Mutating a minibinder against the ribosomal processing protease Prp

The target is Prp, a bacterial cysteine protease that trims a ribosomal protein. The site is a mostly helical surface with adjoining loops, and the binder is an 82-residue miniprotein that meets it with its first and third helices.

Target sequence: MIQSTIKRNQDQFSLIVTGHAGFNDYGRDIVCAAVSILLEHTANHLANAVVKDDGIRYELKAVITDNVDQAFVLALKDTLCLISGSYPKNLSVSVEG

Starting binder sequence: DSRRAFERRVRRQSQNVYEAVDYYLEAMERAGGYDQRAMNRVKAQRDKVERMLREGADADDILAEAVALLIMYIKFDRAERQ

A model of the two together, with the target as the first chain:
Amino acid sequence: MIQSTIKRNQDQFSLIVTGHAGFNDYGRDIVCAAVSILLEHTANHLANAVVKDDGIRYELKAVITDNVDQAFVLALKDTLCLISGSYPKNLSVSVEG
Amino acid sequence: DSRRAFERRVRRQSQNVYEAVDYYLEAMERAGGYDQRAMNRVKAQRDKVERMLREGADADDILAEAVALLIMYIKFDRAERQ
């Protein structure tokens, strides 16, 4: 099971993902593929994203600077929730703040 | 460098999305009983991503289209489960 925790405090956004076996992990696990590409897409579009990934724990942090940054973090949250709703045994999403 | 690493990750991740979606769409098509018009829309996007990967399209464009494919597939799968 993939565990994801989203935290938002004012302009401070963070996301931690665990239980993911690396972002190039492949198989017929659509959830693993989905989480990997969504994280890459979001990190690429945030103005000042910082990623730390040791293969066991993925951490994305960013300061939300404008409406574009806000749209990307909301879309990530909404899409992760969509996946968790469709595949609840494979992805857990916790939203804090 | 950091751009080349990004391009490699994107191509690998997009290939993984393509392969997972292709596997499930083909299994659904063999099983039958799915909304064919809706499935064909997802298949068209899958084919677009495959073509972009094969032809070496820009990594930013591949990434955007692979995310679109993923979302289209998940919504299609969710609708068919109801």

On the target, I30, A33, A34, I37 and L38 form a nonpolar strip that leads to the polar E40, H41 and N44. A loop around R28 and a stretch from T79 to Y87 complete the site. Every structure and binding change described here is a computational prediction, not an experimental observation. Each design makes one mutation in the best design so far, initially the starting binder, and is compared with it.

1. The first mutation is L63Y, in binder helix 3, where leucine rests against target I37, E40 and H41. At first look, the prediction is that L63Y hurts binding. Tyrosine trades target E40 for L38, and among other shifts, the hydrogen bonds from binder Q13 to target E40 and from binder D60 to target N44 disappear. The larger ring probably displaces its neighbours, and L63 stays.

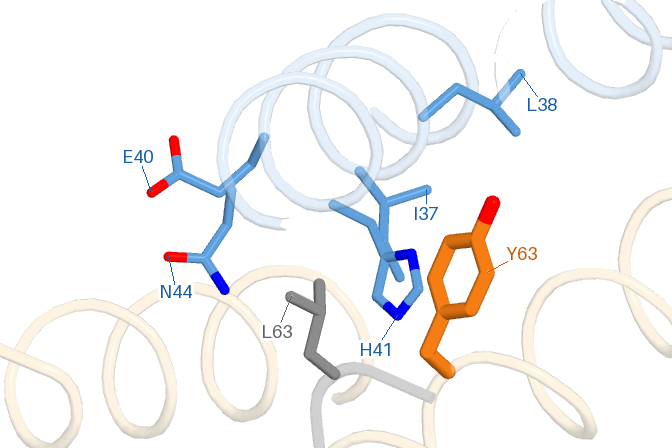
Binder mutation L63Y, with the old side chain in gray, the new one in orange, and target I37, L38, E40, H41 and N44 in blue. Here and below, any dashes link polar atoms that lie close in one sampled model; the discussion ignores those that don't recur across predictions.

2. F6D replaces a phenylalanine in binder helix 1 that lies against target E40 and N44. The complex bearing F6D is predicted to be far looser than with the best design so far. The binder cannot be placed reliably, so there are no new contacts to read. Losing the ring and bringing a negative charge near target E40 are both plausible costs.

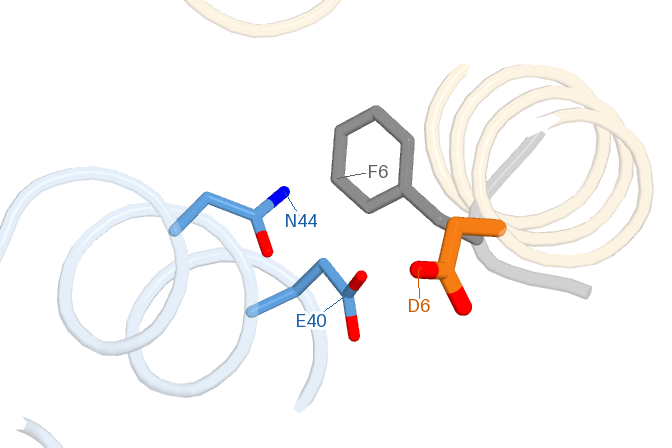
Binder mutation F6D beside target E40 and N44.

3. F6Y adds a hydroxyl to the same binder ring that covers target E40 and N44. What F6Y does, in the model, is reduce binding sharply. Tyrosine touches and hydrogen-bonds to target N44 but leaves E40, and binder D60 loses its own bond to N44. The new hydrogen bond may simply displace an existing one while pulling the ring out of position.

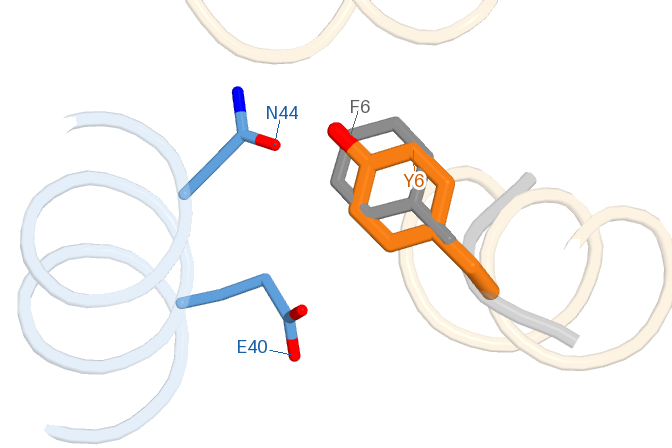
Binder mutation F6Y with target E40 and N44.

4. F6P puts proline in place of that ring, again opposite target E40 and N44. With this mutation, the binder is expected to hold the target much less strongly. No dependable bound structure emerges. Proline lacks both the broad aromatic surface and the backbone NH that supports a helix, and either could matter. F6 is retained.

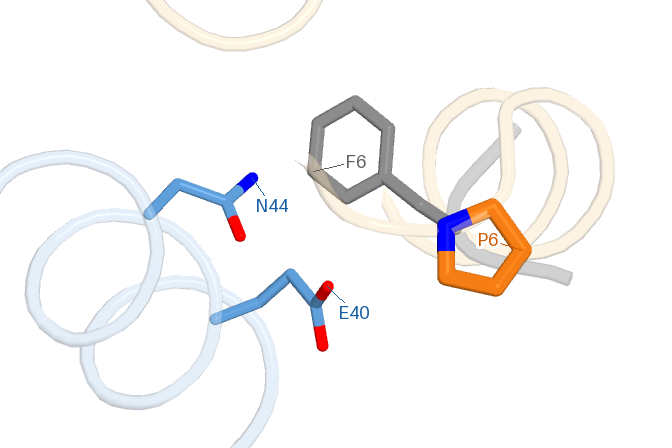
Binder mutation F6P near target E40 and N44.

5. V10L enlarges a valine in binder helix 1 that only grazes target E40. In the prediction, V10L seems to hurt binding. Leucine makes fuller contact with E40, but binder Q13 loses its hydrogen bond to that residue, and binder L70 parts from target L38. The added bulk apparently disturbs more than it contributes, so V10 remains.

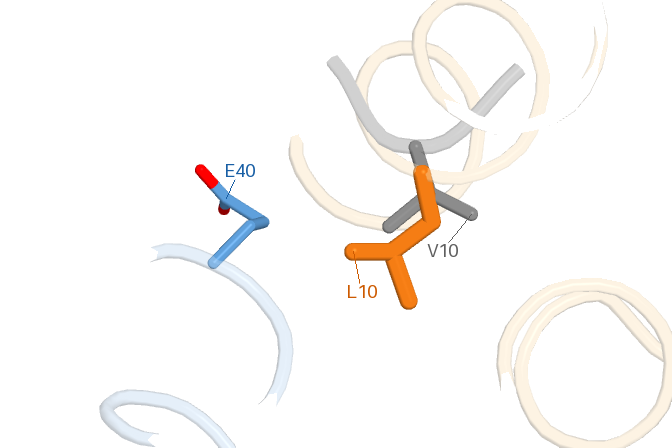
Binder mutation V10L next to target E40.

6. N16D turns an amide into an acid in binder helix 1, where asparagine leans on target Y26. The modelled complex bearing N16D is likely tighter than with the best design so far. Aspartate only brushes target A33, so direct contacts do not explain the gain, though a longer-range effect of its charge is possible. N16D is carried forward.

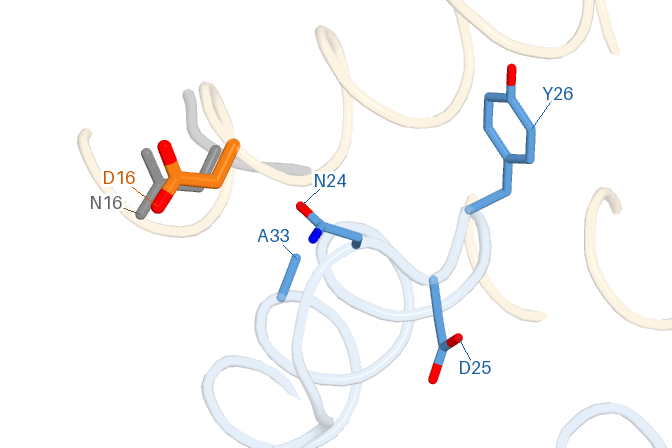
Binder mutation N16D with target N24, D25, Y26 and A33.

7. A64N gives binder helix 3 an amide where alanine scarcely reaches target H41. Its computed effect is to leave binding about as it was. Asparagine hydrogen-bonds to target H41 and H45, and binder L63 reaches target N44, while binder Y73 slips off target I30. Surface hydrogen bonds often just replace bonds to water, which may be the case here. A64 is kept.

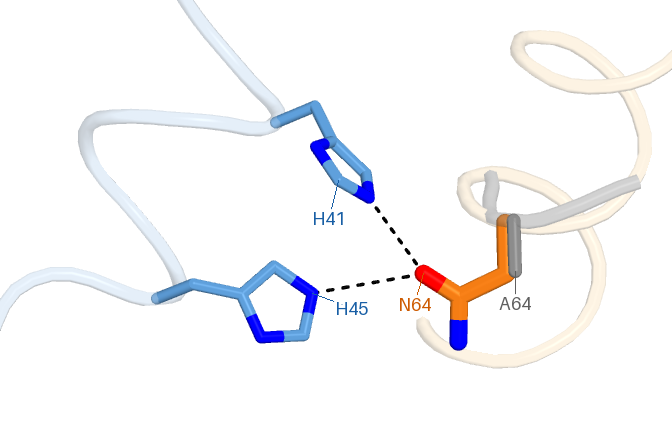
Binder mutation A64N beside target H41 and H45.

8. D16F swaps the binder's new aspartate, in light contact with target A33, for an aromatic ring. If the binder takes D16F, it is predicted to bind far less strongly. Phenylalanine settles against target F23, but binder F6 comes away from target E40, and binder Q13 stops packing against target S36 and I37. This suggests that position 16 suits a small polar residue and that a ring shifts helix 1. D16 stays.

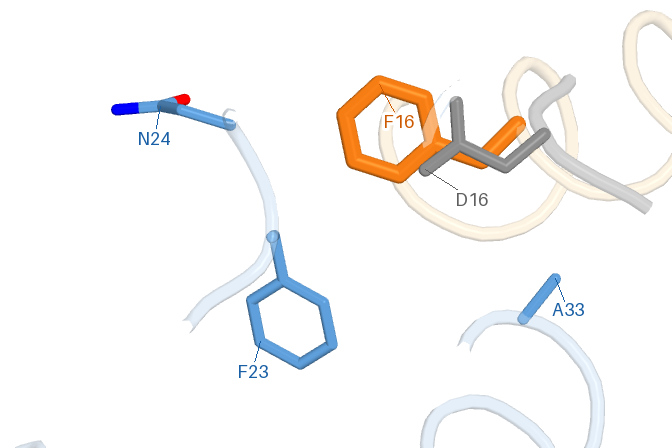
Binder mutation D16F with target F23, N24 and A33.

9. L70A shortens a leucine in binder helix 3 that contacts target I30, A34 and L38. On the model's reading, L70A helps binding. Alanine keeps only the contact with A34, and binder R78 leaves target L82. The thinner contacts do not themselves explain the gain, but leucine may have been crowded against the nonpolar strip, with alanine letting the helix sit more comfortably. L70A joins N16D in the best design so far.

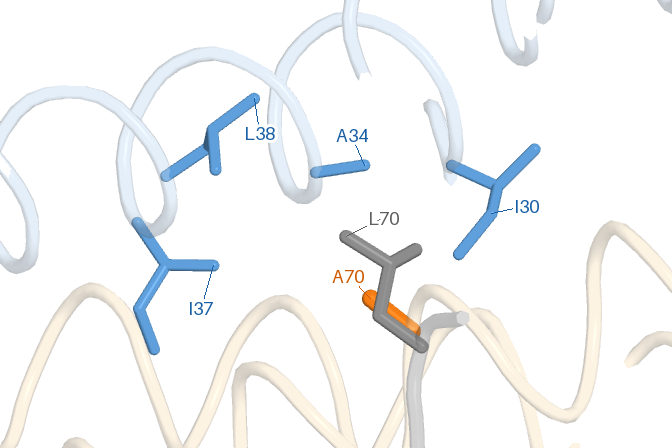
Binder mutation L70A facing target I30, A34, I37 and L38.

10. Y24R changes a tyrosine in binder helix 1. In the best design so far, it lies against target F23, R28 and I30 and hydrogen-bonds to target N24 and the backbone of R28. The complex with Y24R is predicted to be tighter. Arginine only skims target R28 and I30, so the contacts offer no explanation. Its charge might complement the nearby target D25 and D29, although no salt bridge to them appears. Y24R is carried forward too.

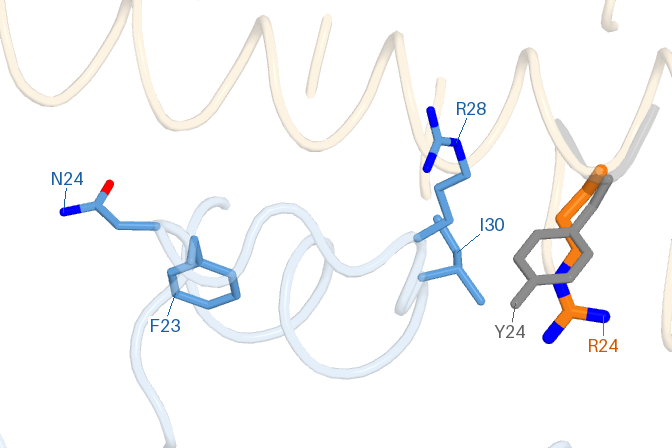
Binder mutation Y24R with target F23, N24, R28 and I30.

11. R24M replaces that binder arginine, at the fringe of target R28 and I30, with a long uncharged side chain. What R24M does, by prediction, is reduce binding. Methionine finds no lasting contact with the target. Length and flexibility alone seem insufficient, which would fit a role for the charge, and R24 is kept.

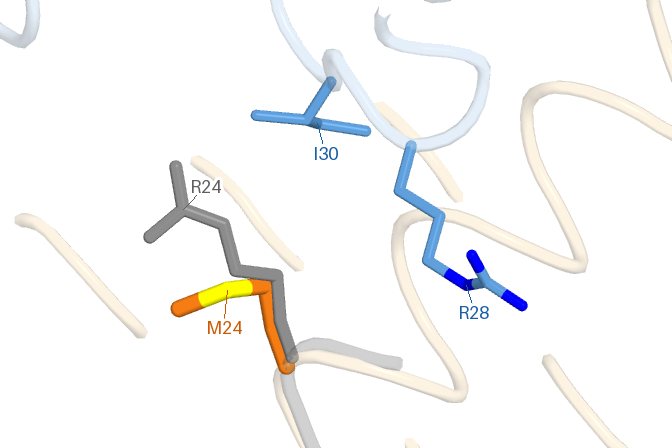
Binder mutation R24M near target R28 and I30.

12. V10L returns in the updated binder, where the helix 1 valine lightly touches target I37 and E40. With leucine here, the binder is expected to bind less strongly. Leucine again presses on target E40, which loses its contact with binder F6 and its hydrogen bond to binder Q13. The bond from binder D60 to target N44 also goes. As in design 5, crowding around E40 is the likely cause, and V10 stays.

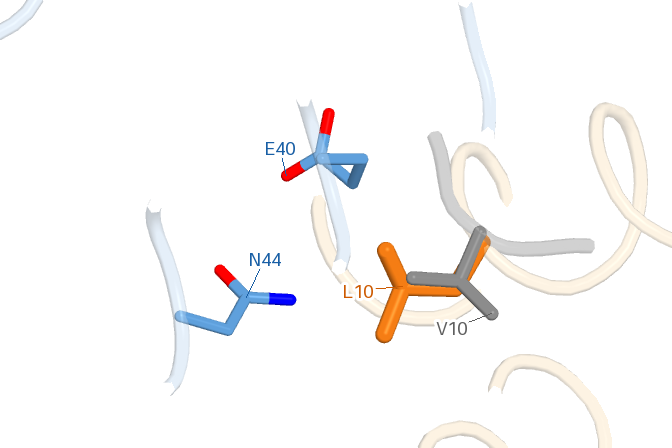
Binder mutation V10L with target E40 and N44.

13. Q13N shortens a glutamine in binder helix 1 that hydrogen-bonds to target S36 and E40 and lies along E40. In the model, Q13N seems roughly neutral for binding. Asparagine makes only glancing contact with target S36, I37 and E40, while binder R9 now packs against E40. Either that compensates or the glutamine's bonds contribute little, so their loss alone may not explain earlier outcomes. Q13 is retained.

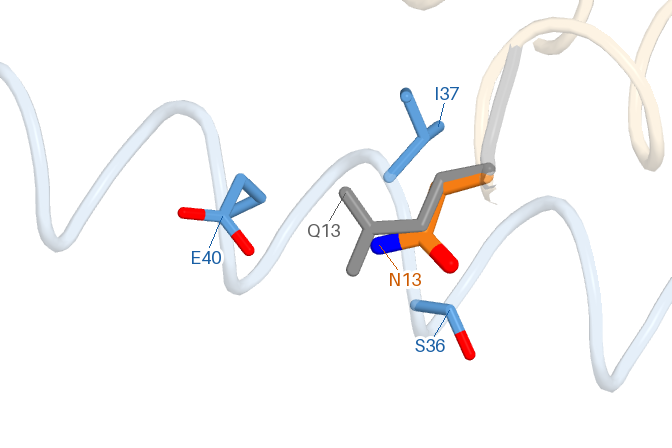
Binder mutation Q13N beside target S36, I37 and E40.

14. R81T alters the end of binder helix 3, where arginine hydrogen-bonds to the backbone of target S86. The computed complex bearing R81T is about as tight as with the best design so far. Threonine has no persistent partner on the target. An exposed bond made by a flexible side chain near the chain's end is probably worth little. The mutation is not adopted.

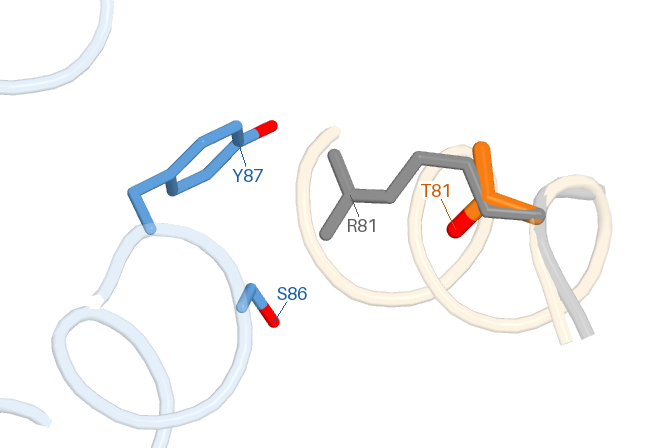
Binder mutation R81T near target S86 and Y87.

15. S14A removes the hydroxyl from a serine in binder helix 1 that just reaches target I37. What S14A does, according to the model, is leave binding essentially unchanged. Alanine meets I37 just as lightly, and binder Q13 gains contact with it. The hydroxyl appears to matter little either way, and S14 stays.

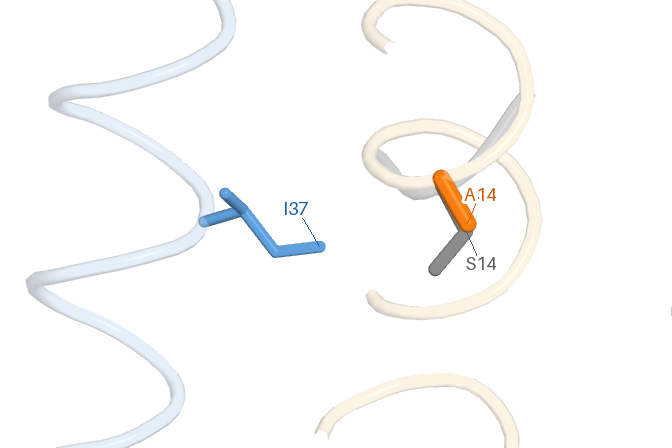
Binder mutation S14A next to target I37.

16. L63M puts methionine in place of the binder's helix 3 leucine that sits on target I37, E40 and H41. If the binder carries L63M, it is predicted to bind about as strongly. Methionine keeps those partners and adds target N44. Binder V10 and Q13 gain packing against target E40 and S36, respectively, while binder A66 loses target I37. A flexible nonpolar chain presumably fits where the rigid tyrosine was awkward. With no clear gain, L63 remains.

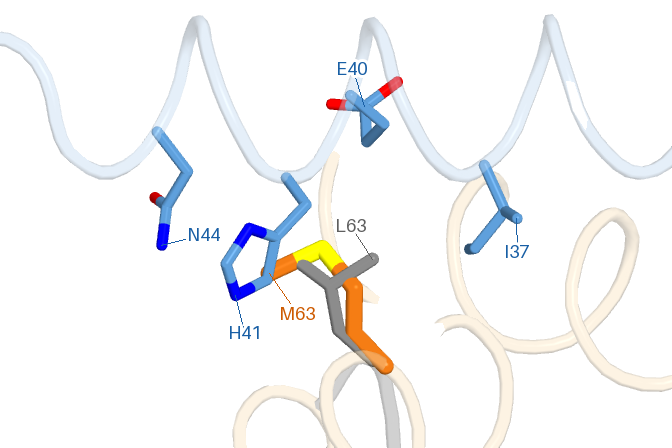
Binder mutation L63M with target I37, E40, H41 and N44.

17. R24A cuts the binder arginine that grazes target R28 and I30 back to a methyl group. The prediction suggests that R24A hurts binding. Alanine, like methionine, makes no stable target contact. Arginine has now outranked aromatic, long and small uncharged residues, which points to its charge or polarity without proving either. R24 is kept.

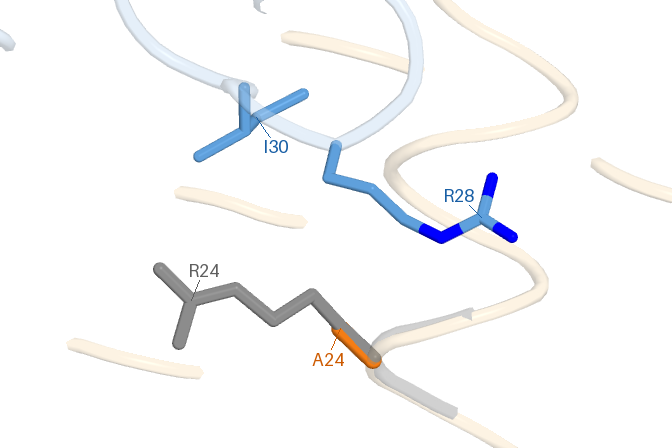
Binder mutation R24A beside target R28 and I30.

18. E19Q neutralizes a glutamate in binder helix 1 that has no regular contact with the target. The modelled complex with E19Q is likely no tighter or looser than with the best design so far. Glutamine brushes target G27, and binder R78 regains target L82. Position 19 is probably too peripheral for this change to count, and E19 stays.

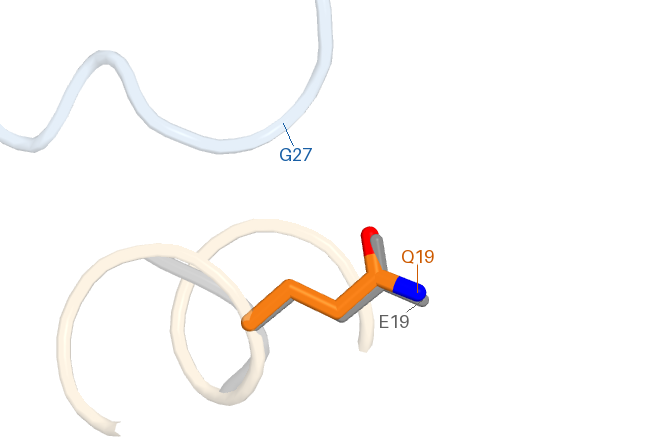
Binder mutation E19Q near target G27.

The best design overall is design 10, which combines N16D, Y24R and L70A. It is predicted to bind far better than the starting binder, and its interface is modelled with confidence.

Final binder sequence: DSRRAFERRVRRQSQDVYEAVDYRLEAMERAGGYDQRAMNRVKAQRDKVERMLREGADADDILAEAVALAIMYIKFDRAERQ

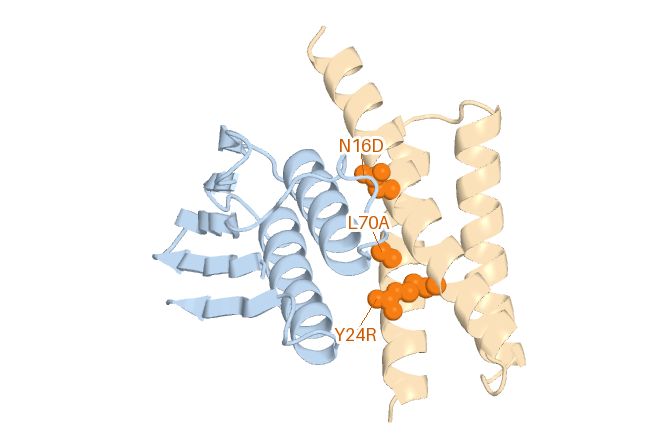
The whole final complex, with the target in pale blue, the binder in pale orange, and the side chains changed by N16D, Y24R and L70A as orange spheres.

Against this target, the predictions favor a nonpolar core with polar contacts around it. Binder V17, L63, A66 and V67 gather around target I37, binder A20 and Y73 cover target I30, and binder I71, I74 and K75 meet the stretch from target T79 to Y87. At the edges, binder R9 forms a salt bridge with target E40, and binder D60 and D77 hydrogen-bond to target N44 and Y87, respectively. Of these binder positions only 63 is varied, so the roles of the others rest on the modelled structure alone.

Among the binder positions tested, the predictions favor phenylalanine at 6, valine over leucine at 10, leucine or methionine at 63, and the small alanine at 70. They also favor aspartate at 16 and arginine at 24, although both make little direct contact. Positions 13, 14, 19, 64 and 81 tolerate the mutations tried without benefiting. The changes to avoid are replacing F6, even with tyrosine, adding bulk at 10 or 16, placing tyrosine at 63, and giving up the charge at 24. Overall, predicted binding seems to depend more on side chains that fit without disturbing their neighbours than on extra contacts.